The target is riboflavin kinase from the Microgenomates group: MINRWFREKVVKGDGSGKKIGFPTLNLDKQKLEGKIKEGIYACLVRYKKKVYPGVLFYGPRLVKRESHNVLEIYVIDFDKNIYGRKIEYKVKNFIRKVKNFKGTKELREEIAKDVAKTLKLLTNTKV

The starting design is a 77-residue minibinder: MSEEEEENYRLARIFISYMRRRFRKALRAGDVEELRRALRDFREVISGVKNRRLRKELEGILREFSKVFRKVLRKRQ

Modelled complex:
Amino acid sequence: MINRWFREKVVKGDGSGKKIGFPTLNLDKQKLEGKIKEGIYACLVRYKKKVYPGVLFYGPRLVKRESHNVLEIYVIDFDKNIYGRKIEYKVKNFIRKVKNFKGTKELREEIAKDVAKTLKLLTNTKV
Amino acid sequence: MSEEEEENYRLARIFISYMRRRFRKALRAGDVEELRRALRDFREVISGVKNRRLRKELEGILREFSKVFRKVLRKRQ
């Protein structure tokens, strides 16, 4: 398990997540490649000393039939355009394998479940 | 307060903001099933919260959302 902060520049994506209500940050995968299996993960994102929960996608975009992996993070409750800026992220729990969806509704519903599971995992306190 | 406790409190604030936005969007859309899903997801997150003060705050918000949801269900009948 990798337990470290990675620092990456946010690059421009195609905006498809924004259209379904889950805009993502697109990041270079090189530092992460070979260290985790493809899938959806809970993660933490740090930007300007603030930490946010995030849903991390690492894998091929099956709908687009792409063969190479991409790295995207939906930062929960984060409504800032930070293209070209740097963020840090830390990979946490594995949530599920990458899936192909029949339509936008199914995709939105699955991402909403990913968000709920992420928040549950990250707010689990050890009192 | 420990660093871990402070982080959990920050994450809970973000969760509340997210759930309020999700609930309002579903309400504006008249999407009863999304309202139901949002309430279910809220309960799931609360079930993992051990801090008594934080859990009480989250339960209060859940009760507010539940009251609104019940009004929506009554209008459908």

All structures and binding outcomes below are predictions drawn from a modeled interface, not measurements.

The first design combines E7R, L11R and I14R in helix 1 of the binder. In the starting design, which serves as the reference, E7 lies against target V51, L11 against target P53 and L122, and I14 against target Y52, P53, I76 and D77. Computed binding goes down. The variant cannot be placed reliably; arginine probably suits this largely nonpolar patch poorly, although no single replacement can be blamed.

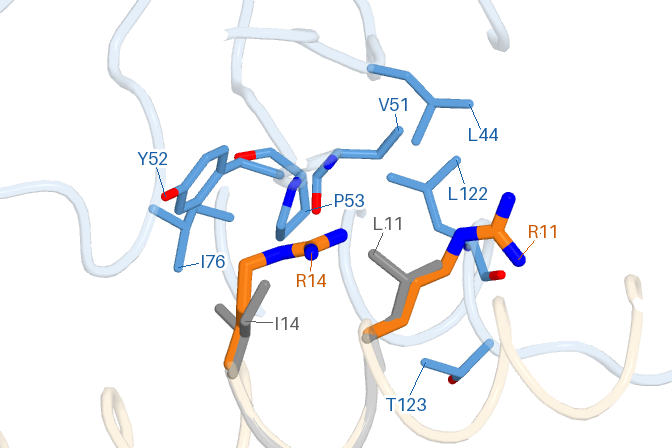
I14R and L11R laid onto the reference pose near target Y52, P53, I76 and L122, with old side chains gray, new ones orange and target residues blue. Throughout, dashed lines are the polar contacts of just the one model drawn; the text goes by what most predictions agree on, which may be fewer bonds.

E4Y replaces a glutamate near the start of helix 1 that forms a salt bridge with target K126. Predicted affinity is essentially unchanged, and the reference stays. The tyrosine rests on target T125 and K126 and hydrogen-bonds to the N124 backbone, which may offset the lost charge pair.

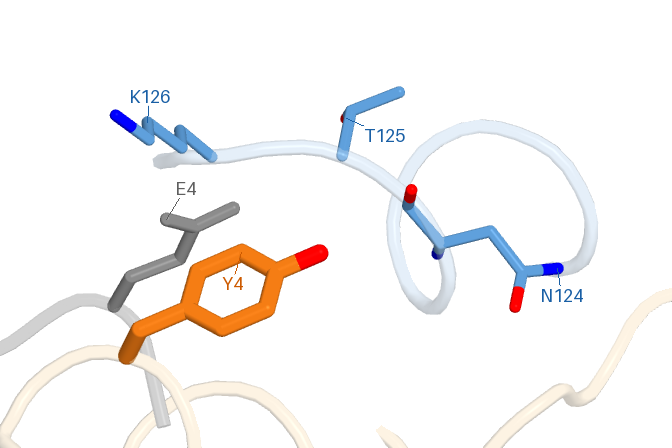
E4Y beside target N124, T125 and K126.

Y18R changes a helix 1 tyrosine that sits against target I76 and V115. This design is expected to be a weaker binder. Its placement is uncertain, but two aliphatic partners plausibly favor an aromatic ring over a charged group.

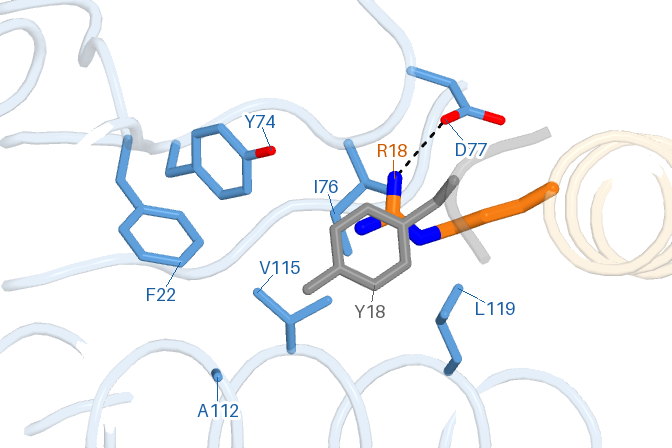
Y18R among target F22, I76, V115 and L119.

I14M puts methionine in place of the isoleucine that meets target Y52, P53, I76 and D77. The design ranks lower, and no dependable model of the complex emerges. Since methionine is also hydrophobic, the site may depend on the compact, branched shape of isoleucine.

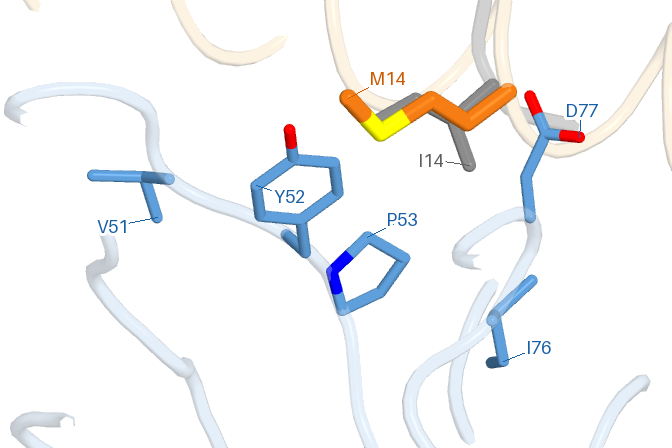
I14M facing target Y52, P53, I76 and D77.

E4K reverses the charge of the binder residue paired with target K126. Computed binding goes up, and this design becomes the reference. The lysine still touches target K126, without the salt bridge, so the contacts do not explain the gain.

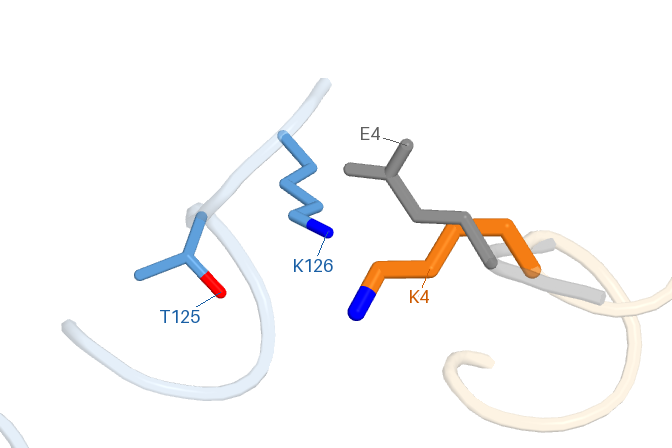
E4K next to target T125 and K126.

R22T shortens a helix 1 side chain that only grazes target A112. Predicted affinity is lower. The binding mode is unresolved, and so slight a contact explains little; one possibility is that β-branched threonine destabilizes the helix.

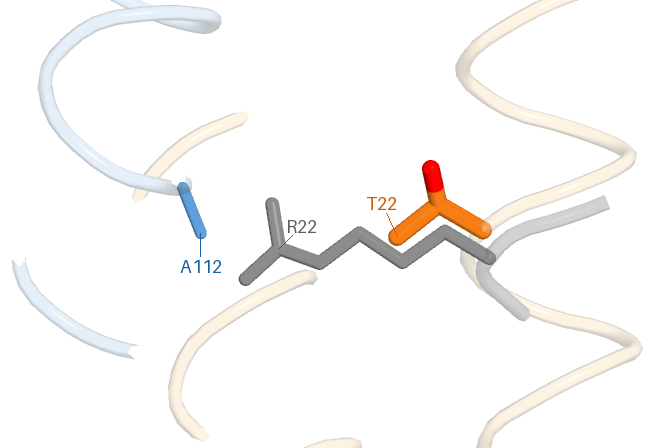
R22T near target A112.

E7R is next made alone, at a glutamate that just brushes target L44 and V51 in the current reference. The variant ranks lower and has no well-defined position on the target. A long cationic side chain may be unwelcome beside these nonpolar residues and the nearby target lysines.

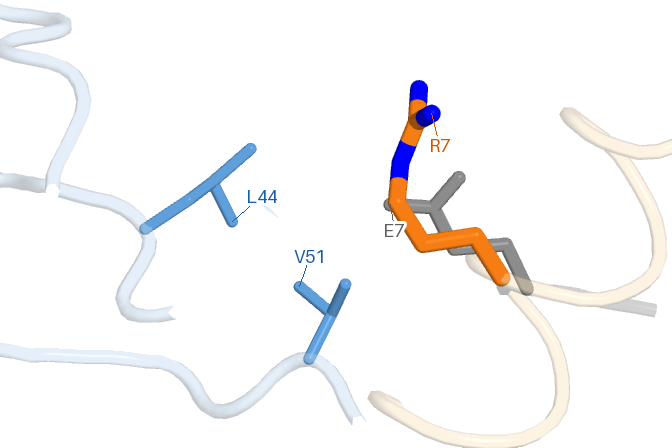
E7R alongside target L44 and V51.

E7D keeps the charge of the same glutamate but shortens its reach toward target L44 and V51. Computed binding falls. The aspartate makes no persistent contact, although binder R10 now leans on target K50. Charge alone thus seems insufficient at position 7, and the shorter reach or lower helix propensity of aspartate may account for the loss.

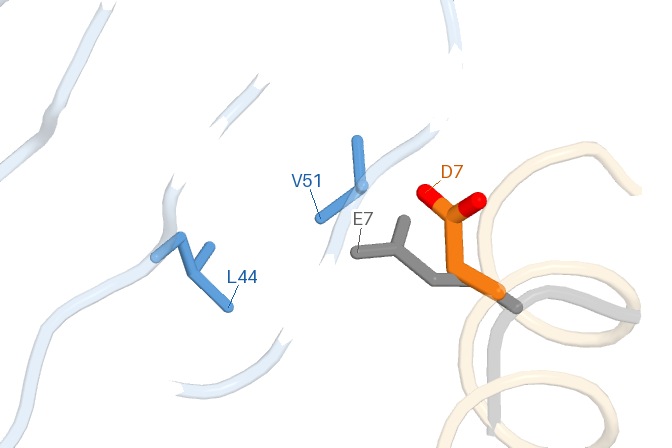
E7D with target L44 and V51.

Y18E exchanges the ring lying on target I76 and V115 for an acidic side chain. Predicted affinity is far lower, and the complex cannot be modeled with confidence. As with arginine, lost nonpolar packing is the likely cause; repulsion from target D77 could explain the larger penalty for glutamate.

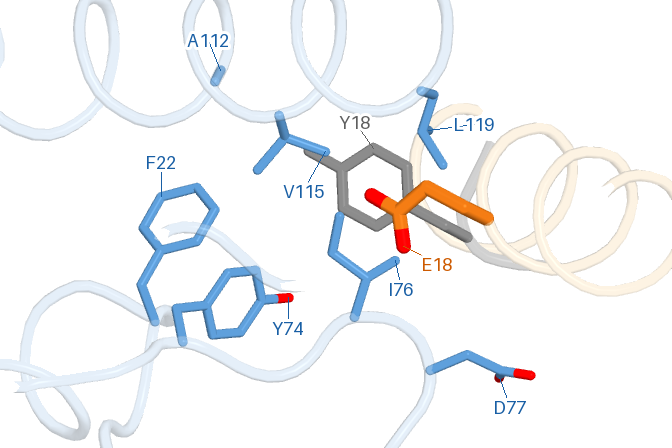
Y18E among target I76, D77, V115 and L119.

The next design joins N8Y and I14R in helix 1 with D41V in helix 2. In the reference, N8 lightly touches target L122, T123 and V127, I14 rests on target Y52, P53 and I76, and D41 meets target A116. The combination is expected to be a weaker binder, and its contacts cannot be assigned reliably. I14R is a plausible contributor, given the result with methionine, but its effect is not isolated.

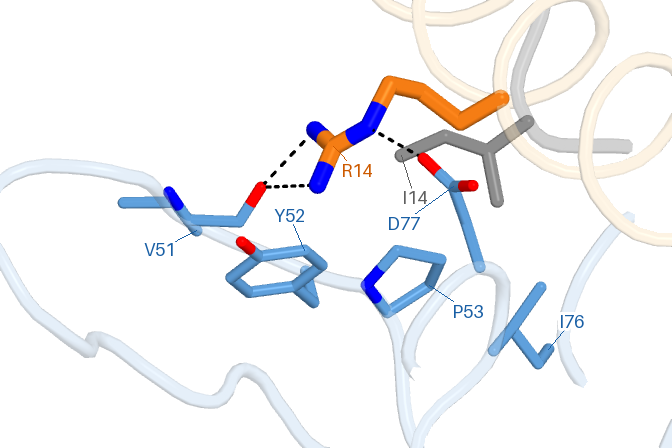
I14R opposite target Y52, P53, I76 and D77.

G48N adds a side chain to a helix 2 glycine whose backbone hydrogen-bonds to target N124. The design ranks lower. With no trustworthy pose the reason is tentative, but glycine may allow a close approach, or a backbone turn at the helix end, that asparagine disturbs.

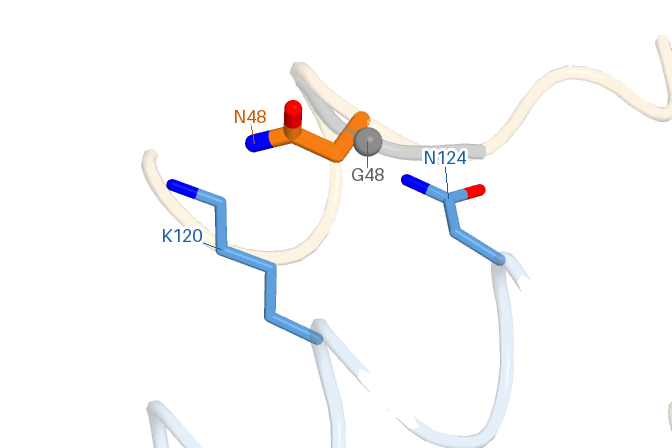
G48N near target K120 and N124.

E44Y replaces a helix 2 glutamate that lies against target K120. Computed binding goes up sharply, and the design, now carrying E4K and E44Y, becomes the reference. The tyrosine spans target A116, K117 and K120, while binder R10 gains a contact with target K50. The ring probably covers the alanine and the aliphatic stems of both lysines, suggesting that this positively charged stretch of helix offers useful nonpolar surface.

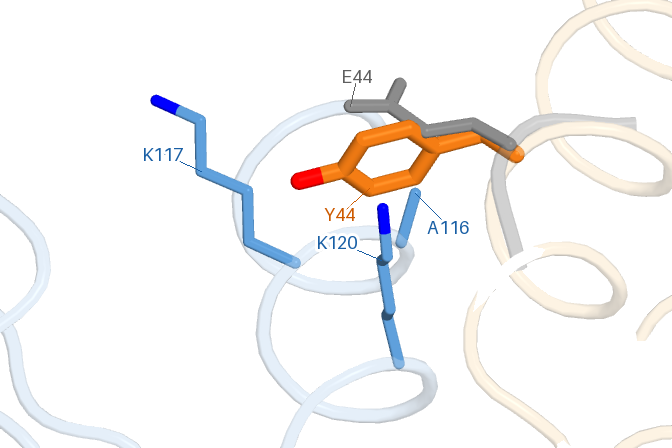
E44Y against target A116, K117 and K120.

L73K alters a helix 3 leucine that has no lasting contact with the target. The design ranks about level with the reference and is not carried forward. The lysine also stays clear of the target, consistent with a position outside the interface.

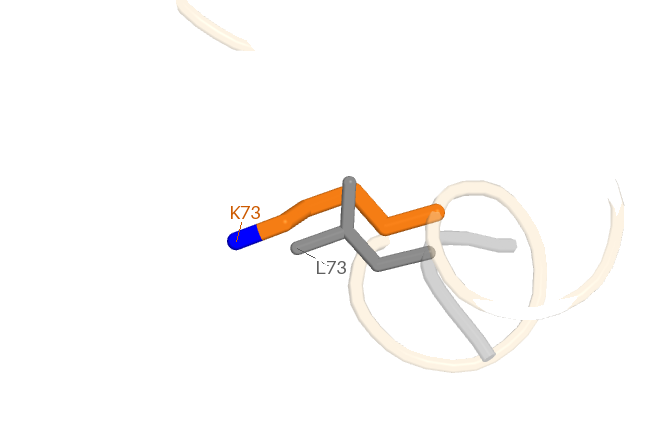
L73K, with no target residue close enough to be drawn.

F15R changes the helix 1 phenylalanine that rests on target L119. Predicted affinity is lower. The arginine touches target L119 and T123 and hydrogen-bonds to T123 and to the backbones of L119 and L122. Elsewhere, binder E7 reaches target K50 and bonds to the V51 backbone, binder N8 bonds to the backbone of target V127, and binder V45 loses target K120. The added polar contacts apparently do not repay the loss of aromatic packing and the cost of desolvating a charge.

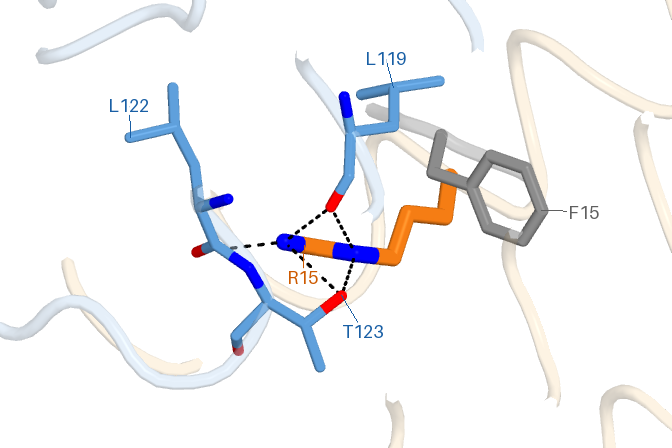
F15R beside target L119, L122 and T123.

I14L moves the branch point of the side chain that contacts target Y52, P53, I76 and D77. The result is expected to be a much weaker binder. Leucine keeps target Y52 and D77 but loses P53 and I76. Together with I14M, this suggests that the site selects for shape as well as hydrophobicity.

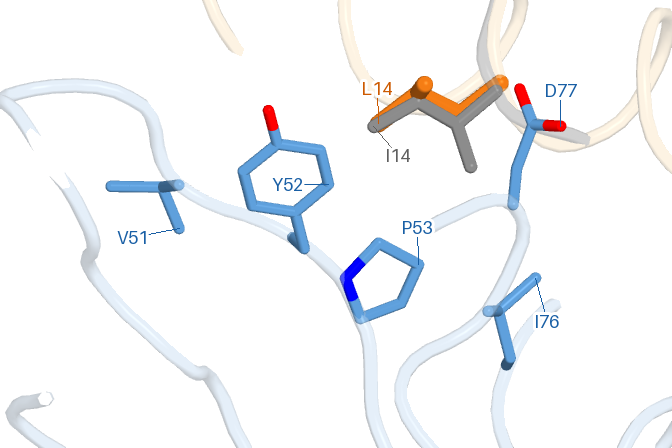
I14L facing target Y52, P53, I76 and D77.

K4E, E7L and R21K are made together in helix 1. Beforehand, K4 grazes target T125, E7 skims target L44 and V51, and R21 forms a salt bridge with target D77. The design ranks higher and becomes the reference. The restored E4 touches target K126, L7 nestles among target V51, T125, K126 and V127, and K21 preserves the salt bridge; binder V49 also gains target T123. Leucine bridging a target strand and the C-terminal tail is a plausible source of the gain, but the three replacements are not separated.

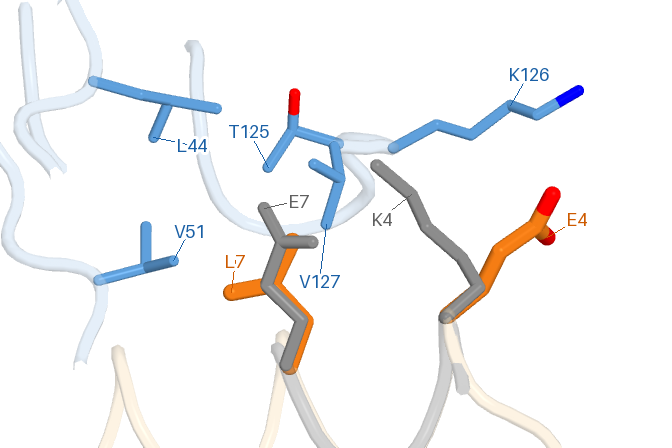
E7L and K4E near target V51, T125, K126 and V127.

Another design combines L11V in helix 1 with V45E and S47A in helix 2. In the reference, L11 lies on target Y52 and P53, V45 lies on target A116 and L119, and S47 hydrogen-bonds to target K120. Computed binding drops steeply. The binder shifts, so that V11 meets target P53, L119 and L122, E45 meets target K120, and A47 has no stable partner. Binder E3 gains a salt bridge with target R46 and contacts with V51 and V127, but binder I14, S17 and Y18 lose their links to target Y52, D77 and I76, respectively. A smaller side chain and a new charge at nonpolar positions may together displace helix 1, though their individual shares are unknown.

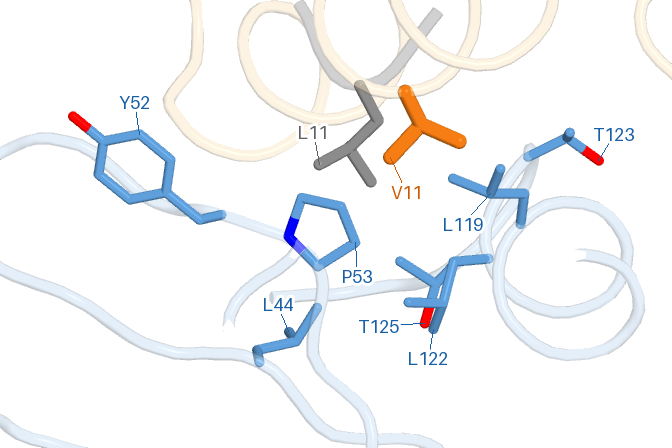
L11V among target Y52, P53, L119 and L122.

The best design overall carries E7L, R21K and E44Y, with position 4 back at glutamate. Its interface is modeled with confidence, and its predicted affinity is far higher than that of the starting design. Its sequence is: MSEEEELNYRLARIFISYMRKRFRKALRAGDVEELRRALRDFRYVISGVKNRRLRKELEGILREFSKVFRKVLRKRQ

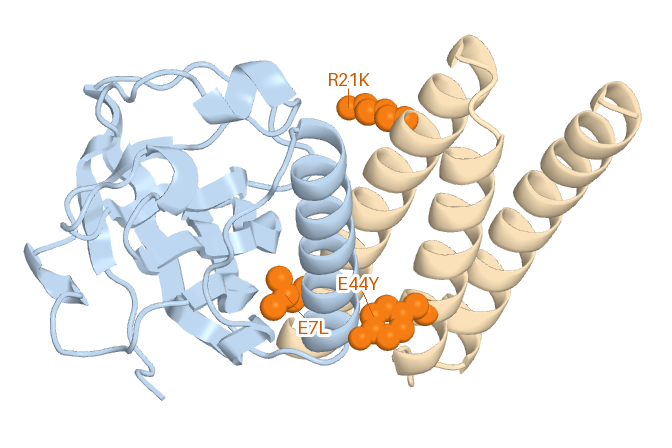
The whole final complex, with the target pale blue, the binder pale orange and side chains that differ from the start as orange spheres.

The predictions favor a binder that presents closely fitted nonpolar side chains from two helices. On helix 1, these are isoleucine at 14 against target Y52, P53 and I76, phenylalanine at 15 against target L119, and tyrosine at 18 against target I76 and V115. On helix 2, tyrosine at 44 across target A116, K117 and K120 gives the clearest computed gain, and glycine is preferred to asparagine at 48. Leucines at 7 and 11 and valine at 45 extend the nonpolar face, although the evidence for them comes only from combined replacements. Around this face, the best model pairs binder S17 and a basic residue at 21 with target D77, binder R37 with target E109, and binder S47 with target K120. Binder positions 4 and 73 appear tolerant.

The predictions disfavor charges at binder positions 15 and 18, even conservative replacements of I14, arginine or aspartate at 7, and threonine at 22. On this surface, additional hydrogen bonds or salt bridges are not expected to make up for lost nonpolar fit.